Reading a binder one mutation at a time: a minibinder against a DinB family protein

The target here is a DinB family protein from a bacterium of the phylum Planctomycetota, and the sequence shown may be just one domain of it. DinB family proteins are typically built around a bundle of four helices. The binder is a small designed protein, a minibinder of 77 residues. Everything said below about structure and binding was computed, not measured at the bench.

Target sequence: MKQPDPGHIDNILQQLDFGPKLVVPLVREVPAAILKRRPAPGVWSAHEHACHLPAVQPLMMTRLEYILSDPAPVIEPYEPANDDPDDALLKVDLDEAMERFSRERRAMLDHLRKLTPEEWSITAEHGEYSHYSVFIMFRHIALHDLYHAYRIEQRLLNKDWADAR

Starting binder sequence: SLLDDFDGGVPDWDRGDKDAEEDRRVFQLINAVMDGKIKTESQVEEVLKEFNDEERRLAALLLDFLYQFIPLRKTDQ

A model of the two together, with the target as the first chain:
């Protein structure tokens, strides 16, 4: 695989650094009365979207370590246990989650800044994507931050939704 | 449509959120651009014709991010 453009790597690092700076104040703007309000059964509240982000960060770091250490890495799709409670994210403390998100993202960035161009270009086989690499994984994580921020903003603007938890 | 043959789309770590399932076609478009199966803005516009307004807004946000890395040609030559 061709090595990624150094400017593109810098853009990803900047977006990853920005993620908590966008999400944390955004979710903290959501009034307590609507923070955990689901607009429909199974549709996440602002709280869940925000707490989801730090919940999946360790998976991404585990995948990075695997890709860097294995000569032929194969990424299996993540399968959460089917019997996990539907409301598990609602029970997460928001302040602890947002502190964790920010702290662990800084640690992730410290690690990523030490990666060589060769390491950024390492590929993996993925059951759901035709092309997968360290670069693509972290570009996707940066995109993921934006998606959940969009949903948090949407919940904030529609704070009168019925509670369907 | 250009997306009919794609399975998946929703990132594995977002499964369990019904918003993500309703956004499946948006994620399929994003993946098609990332995989190089969609190479032009005209191809994106063809897909977007089938999207509702919310799908188009989300697609615009995510594509704007991706276009920093994967610039598309307008159509053609």

The binder's site on the target combines helix surfaces with nearby loops. It is rich in aromatic side chains (W44, Y78, Y147, Y150), histidines (H49, H52, H140, H144, H148) and arginines (R63, R139, R151, R155), with greasy patches around L59, M60, L143 and L146. The starting binder met it with a loop, which placed W13 among several of these residues, and with two helices, helix 1 and helix 3. Several of its acidic residues sat near target arginines.

Each round made one mutation in the current lead, the best design so far. A mutation was carried forward only if it was predicted to improve on that lead; otherwise the lead stayed as it was.

In this binder, D19F was predicted not to alter binding. D19, on helix 1, formed salt bridges with the target's R151 and R155. Phenylalanine gave those up and rested against the target's Y147 instead, while its backbone gained a hydrogen bond to the backbone of the target's G42. Aromatic contact may have made up for the lost charge pairing. The starting design remained the current lead.

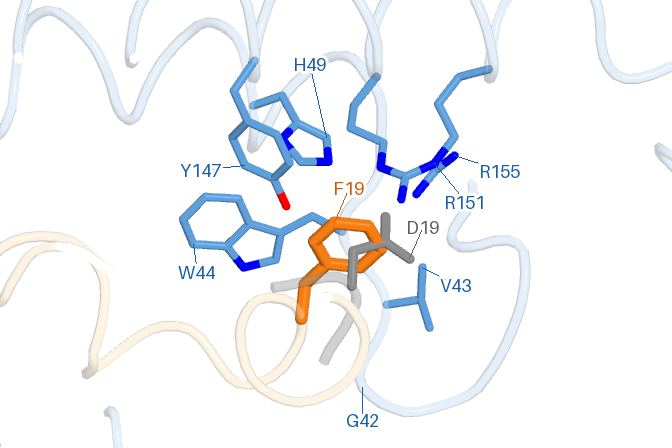
Close-up of D19F, with the old side chain in gray, the new one in orange, and target residues including Y147, R151 and R155 in blue. These views use one predicted model apiece and draw its polar contacts as dashes; the text follows the consensus of the predictions, so the two can differ.

Variant L62W, scored against the target: a large predicted loss in affinity. L62, on helix 3, lay against the target's L143 and Y147. Tryptophan kept both contacts and even added a side-chain hydrogen bond to the backbone of L143, so the contacts don't explain the drop. One plausible reason is size: tryptophan is much bulkier than leucine, and there may have been no room for it.

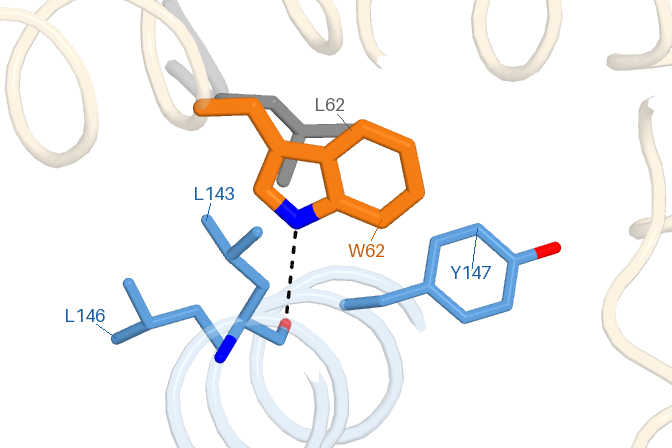
Close-up of L62W with the target's L143, L146 and Y147.

What happened to predicted binding with D14G was that it stayed put. D14, in the binder's loop, had hydrogen bonds to three target histidines, H52, H144 and H148. Glycine has no side chain to make them, and kept only slight contact with H144 and H148. Nearby, the binder's W13 picked up contacts with the target's L143 and Y147 but lost others, including its backbone hydrogen bond to H52. These shifts may have balanced the loss, though the contacts don't settle it.

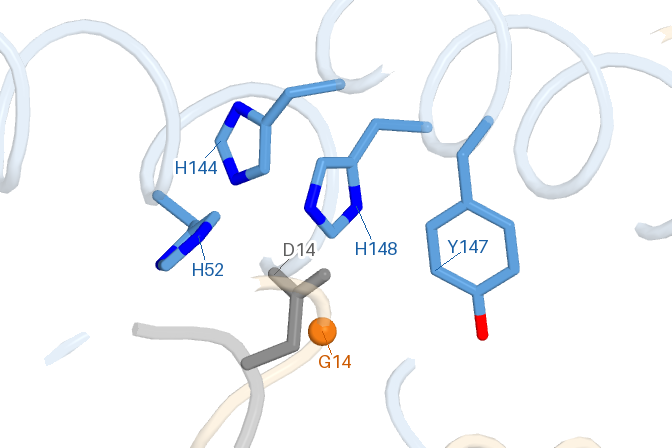
Close-up of D14G with the target's H52, H144, Y147 and H148.

Next to be scored was R15S. Verdict: neutral, as a prediction against the current lead. R15, also in the loop, formed a salt bridge with the target's E128. Serine is short and uncharged, so that pairing vanished, and the new side chain settled against the target's W44. The salt bridge was probably worth little to the predicted binding.

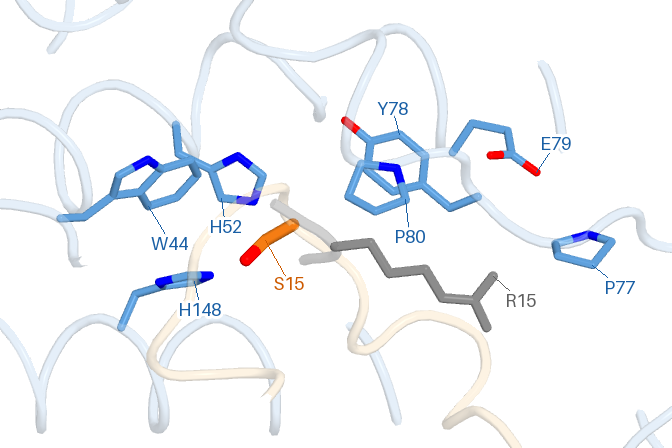
Close-up of R15S with target residues including W44, Y78, E79 and P80.

Predicted binding strength for the L66K variant seemed far lower than for the current lead. L66, on helix 3, made only light contact with the target's R139. Lysine put a second positive charge close to that arginine, and repulsion between the two is a likely reason for the drop. Elsewhere, the binder's F69 lost its contact with the target's F135, although R15 gained a salt bridge with the target's E79.

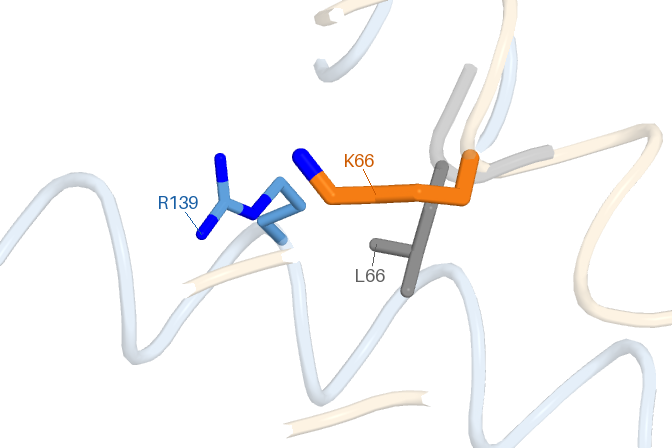
Close-up of L66K with the target's R139.

In this binder, F65T was predicted to reduce binding sharply. F65, on helix 3, nestled among five target residues: Q15, R139, A142, L143 and L146. Threonine, smaller and partly polar, reached only L143 and L146. The binder's neighboring L66 gained contact with R139, but that evidently didn't compensate. The likely cost was the loss of a large nonpolar surface.

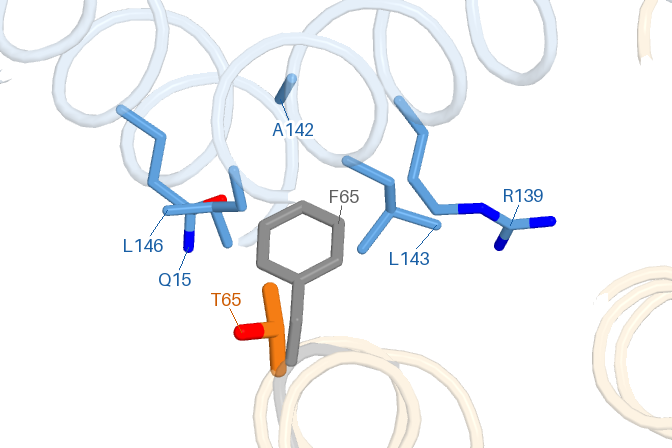
Close-up of F65T with the target's Q15, R139, A142, L143 and L146.

Variant F27E, scored against the target: a predicted loss in affinity. F27, on helix 1, lay against the target's Y147. Glutamate made no lasting contact with the target at all. Several loop and helix 1 contacts went too, among them D12's hydrogen bond to the backbone of the target's Y78. Swapping an aromatic ring for a charged chain probably gave up favorable contact with the tyrosine and got nothing back.

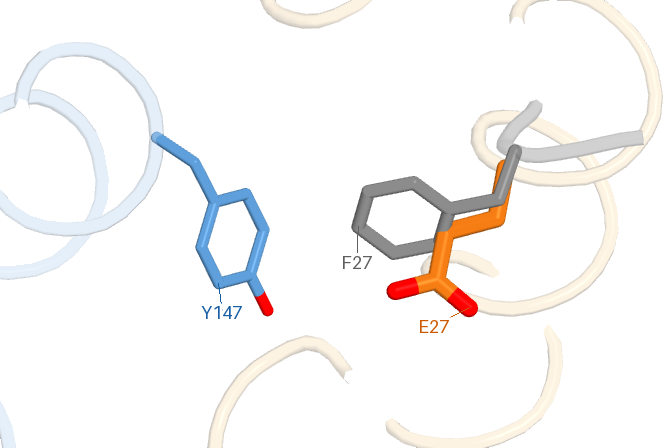
Close-up of F27E with the target's Y147.

What happened to predicted binding with D12E was that it went up. D12, in the loop, had a salt bridge with the target's R63, a hydrogen bond to the backbone of Y78, and contacts with P77 and Y78. Glutamate carries the same charge on a slightly longer chain. It kept all of this except the P77 contact and added a hydrogen bond to the target's H126, which the extra length may have made possible. The binder's R15 also gained contacts with the target's E79 and P80. D12E was carried forward, making the new current lead.

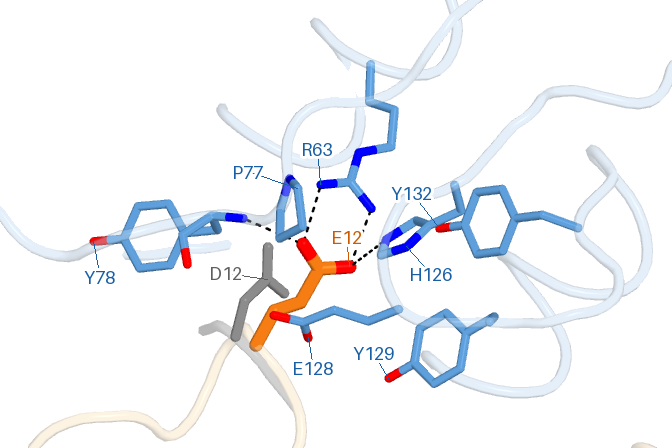
Close-up of D12E with target residues including R63, P77, Y78 and H126.

Next to be scored was E54D. Verdict: neutral, again as a prediction. E54, on helix 3, had hydrogen bonds to the target's Y150 and Q154, a salt bridge with R151, and contact with Y150. Aspartate, one carbon shorter, kept every one of them. With the charge and the contacts both preserved, an unchanged prediction makes sense.

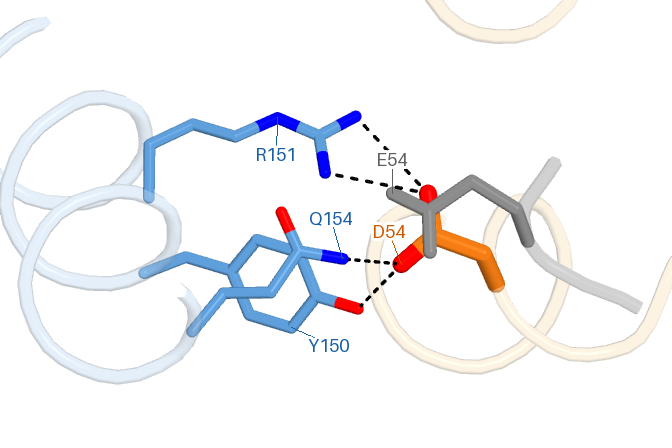
Close-up of E54D with the target's Y150, R151 and Q154.

Predicted binding strength for the W13S variant seemed far lower than for the current lead. W13, in the loop, touched the target's V56, L59, M60, R63, Y78 and H144, and its backbone had a hydrogen bond to H52. Serine was left with only faint contact with W44 and H52, and the whole binder shifted on the target. A small polar side chain probably couldn't replace so much aromatic surface.

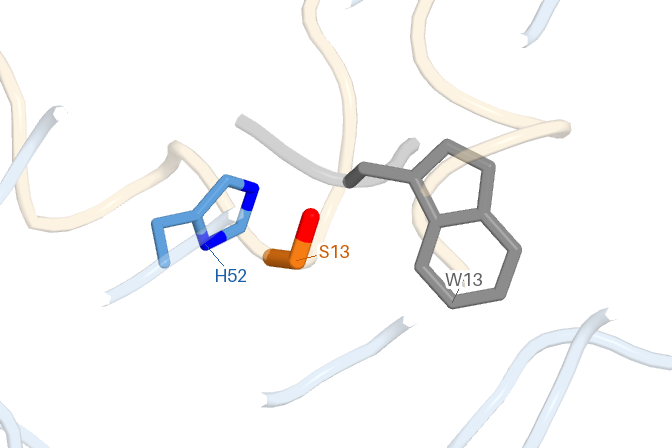
Close-up of W13S, with the old binder laid onto the new pose, and the target's H52.

In this binder, M34E was predicted to boost binding. M34, on helix 1, only grazed the target's R139. Glutamate formed a salt bridge with R139 and a hydrogen bond to H140, and lay against both. Elsewhere the trade was mixed: the binder's D17 gained a hydrogen bond to the target's Y147, while D19 lost its salt bridge with R151. A negative charge beside an arginine is the likeliest source of the gain. M34E joined D12E in the current lead.

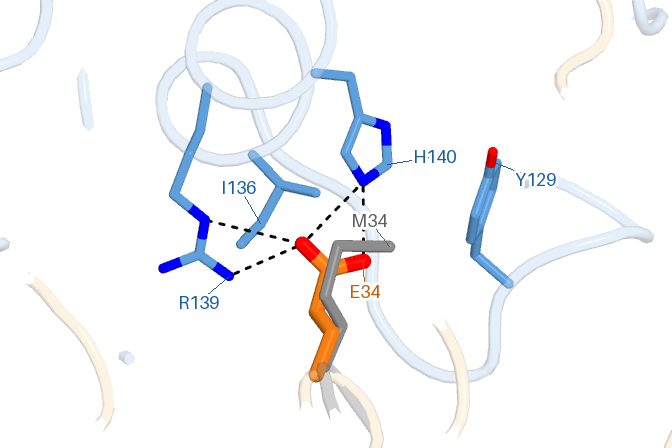
Close-up of M34E with the target's Y129, I136, R139 and H140.

Variant R15F, scored against the target: a predicted loss in affinity. By now R15 touched the target's P80 as well as pairing with E128. Phenylalanine moved to H52 and H144 instead, and the binder shifted. The binder's W13 lost its backbone hydrogen bond to H52 and its contact with L59. Since serine had been tolerated here in an earlier lead, the trouble was probably the bulky ring disturbing its neighbors more than the missing charge.

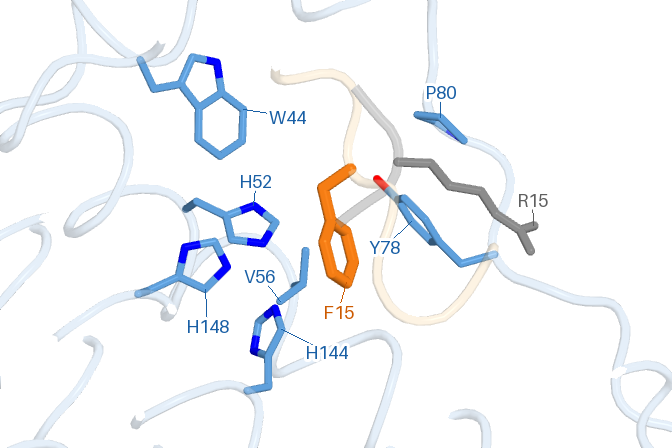
Close-up of R15F with target residues including H52, Y78, P80 and H144.

What happened to predicted binding with L62E was that it stayed put. Glutamate at this helix 3 position kept contact with the target's L143 but lost Y147. In helix 1, the binder's D19 regained its salt bridge with R151 and D23 gained a hydrogen bond to Y147, which may have offset the loss. Compared with the earlier tryptophan, this suggests that the position puts up with a polar, charged side chain better than with a very bulky one.

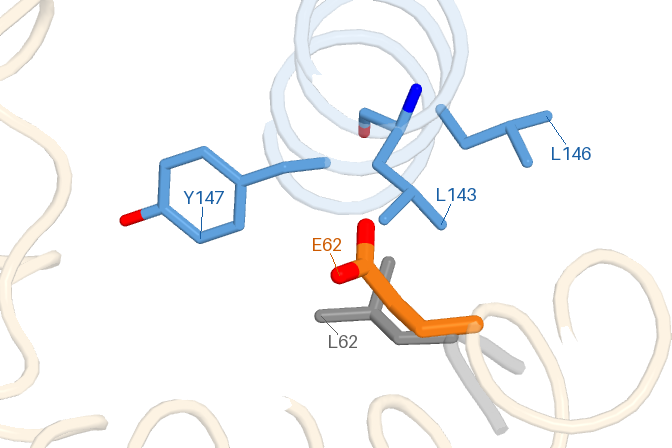
Close-up of L62E with the target's L143, L146 and Y147.

Next to be scored was F65Y. Verdict: a loss, as predicted against the current lead. Tyrosine is phenylalanine plus a hydroxyl group. It kept all five of the target contacts and added a side-chain hydrogen bond to the backbone of R139, so the contacts alone don't explain the result. The hydroxyl may carry a cost in these largely nonpolar surroundings, which would also fit the larger drop seen with the smaller, partly polar threonine.

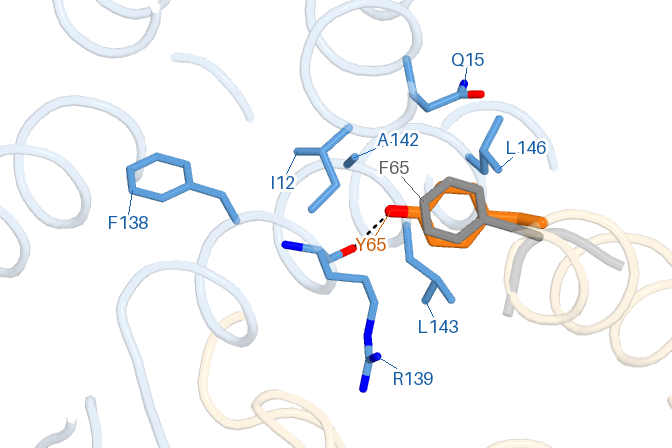
Close-up of F65Y with target residues including Q15, R139, A142, L143 and L146.

Predicted binding strength for the R15W variant seemed lower than for the current lead. Tryptophan gave up the salt bridge with the target's E128 and the contact with P80, and rested against Y78. The binder shifted again, and its W13 lost contact with L59, M60 and R63. As with phenylalanine, a large aromatic side chain here probably came at the expense of W13.

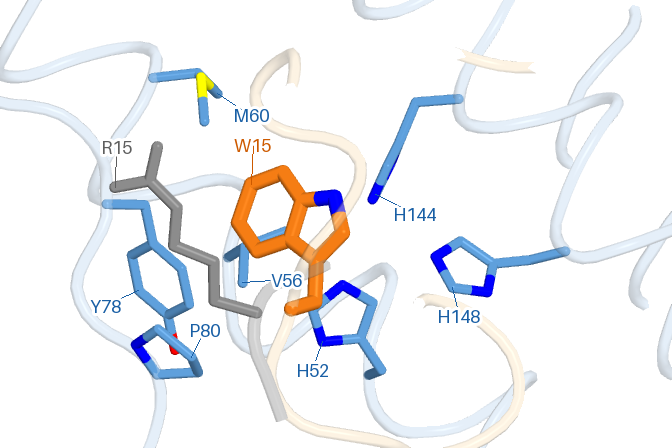
Close-up of R15W with target residues including H52, M60, Y78 and P80.

In this binder, W13F was predicted not to alter binding. Phenylalanine, a smaller aromatic, kept the backbone hydrogen bond to the target's H52 and the contacts with L59, M60, Y78 and H144. It lost R63 and gained V56. An aromatic ring of either size seems to be enough here, whereas serine was not.

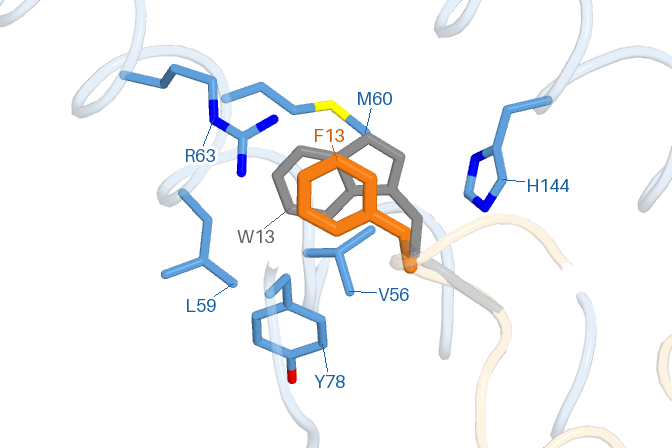
Close-up of W13F with the target's V56, L59, M60, R63, Y78 and H144.

Variant D35L, scored against the target: a predicted loss in affinity. D35, on helix 1, had a hydrogen bond to the target's S130. Leucine can't form one with its side chain, and made only fleeting contact with S130 and H131. The binder's D14 and D17 also lost their contacts with Y147. Replacing a polar partner with a greasy one beside a serine is a plausible cause.

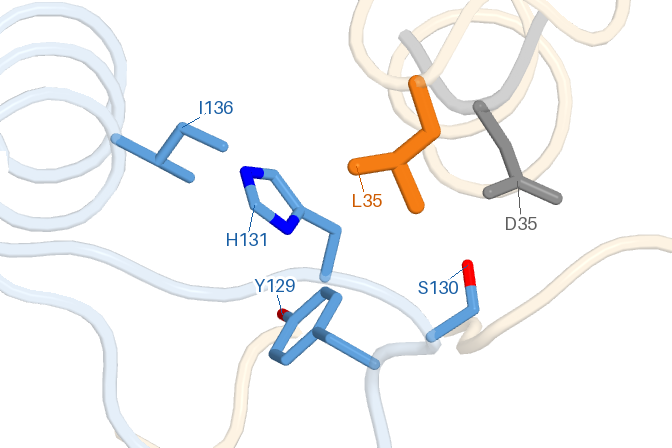
Close-up of D35L with the target's Y129, S130, H131 and I136.

What happened to predicted binding with A20D was that it went down sharply. A20, on helix 1, sat against the target's Y147, with a backbone hydrogen bond to it. Aspartate lost both and formed a salt bridge with R151 instead. The binder's W13 lost its hydrogen bond to H52 and its contacts with L59 and M60, and E12 ended up near the target's E128, which has the same charge. The larger, charged side chain probably didn't suit a spot where a small one had fitted closely.

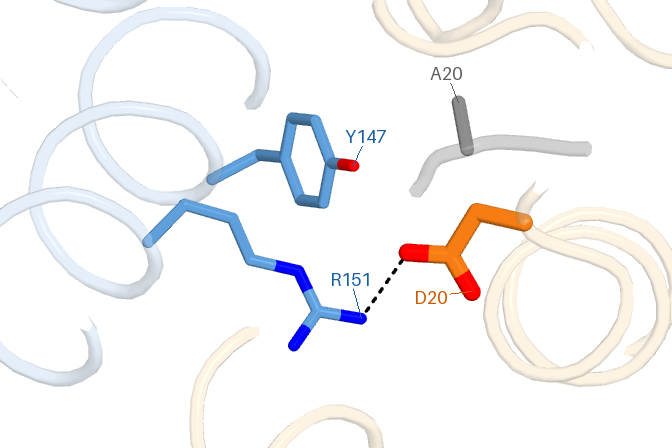
Close-up of A20D, with the old binder laid onto the new pose, and the target's Y147 and R151.

That was the last round, and the current lead stood as the best design: the starting binder with D12E and M34E. It was predicted to bind far better than the starting design, and its modelled interface was a confident one.

Final binder sequence: SLLDDFDGGVPEWDRGDKDAEEDRRVFQLINAVEDGKIKTESQVEEVLKEFNDEERRLAALLLDFLYQFIPLRKTDQ

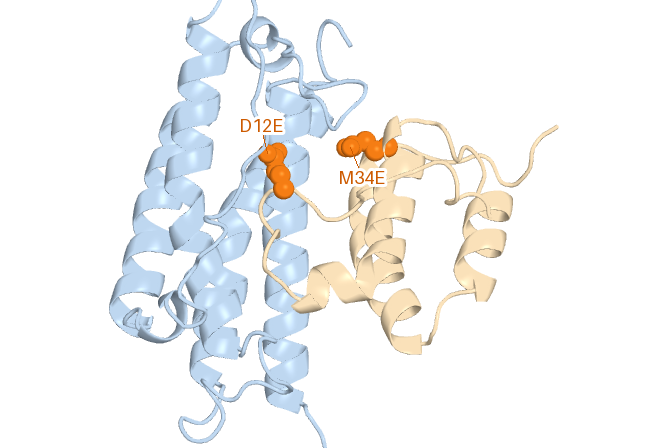
The whole final complex, with the target in pale blue, the binder in pale orange, and the side chains that differ from the start, E12 and E34, as orange spheres.

What does this target want from a binder? The predictions favor an aromatic residue at position 13 of the loop, where tryptophan and phenylalanine scored alike and serine did badly. They also favor phenylalanine at 65, on helix 3, against the target's L143 and L146; even tyrosine cost something there. On helix 1, phenylalanine at 27 suits Y147 better than glutamate, and alanine at 20 suits the same tyrosine far better than aspartate.

Acidic side chains do well where the target offers a positive charge or a hydrogen-bonding partner. Glutamate at 12 faces R63 and H126, and glutamate at 34 faces R139 and H140; these were the two predicted gains. Aspartate at 35, near S130, was better than leucine. At 54, glutamate and aspartate did equally well.

Some positions look forgiving, within limits. Position 19 accepted phenylalanine and position 14 accepted glycine. Position 15 accepted serine but neither large aromatic, and position 62 accepted glutamate but not tryptophan.

The things to avoid are a positive charge at 66, close to R139; extra bulk at 15 or 62; and a charge at 20, even with R151 within reach. Most of these lessons rest on one or two substitutions, and neighboring contacts often moved at the same time, so they are best treated as hypotheses to test.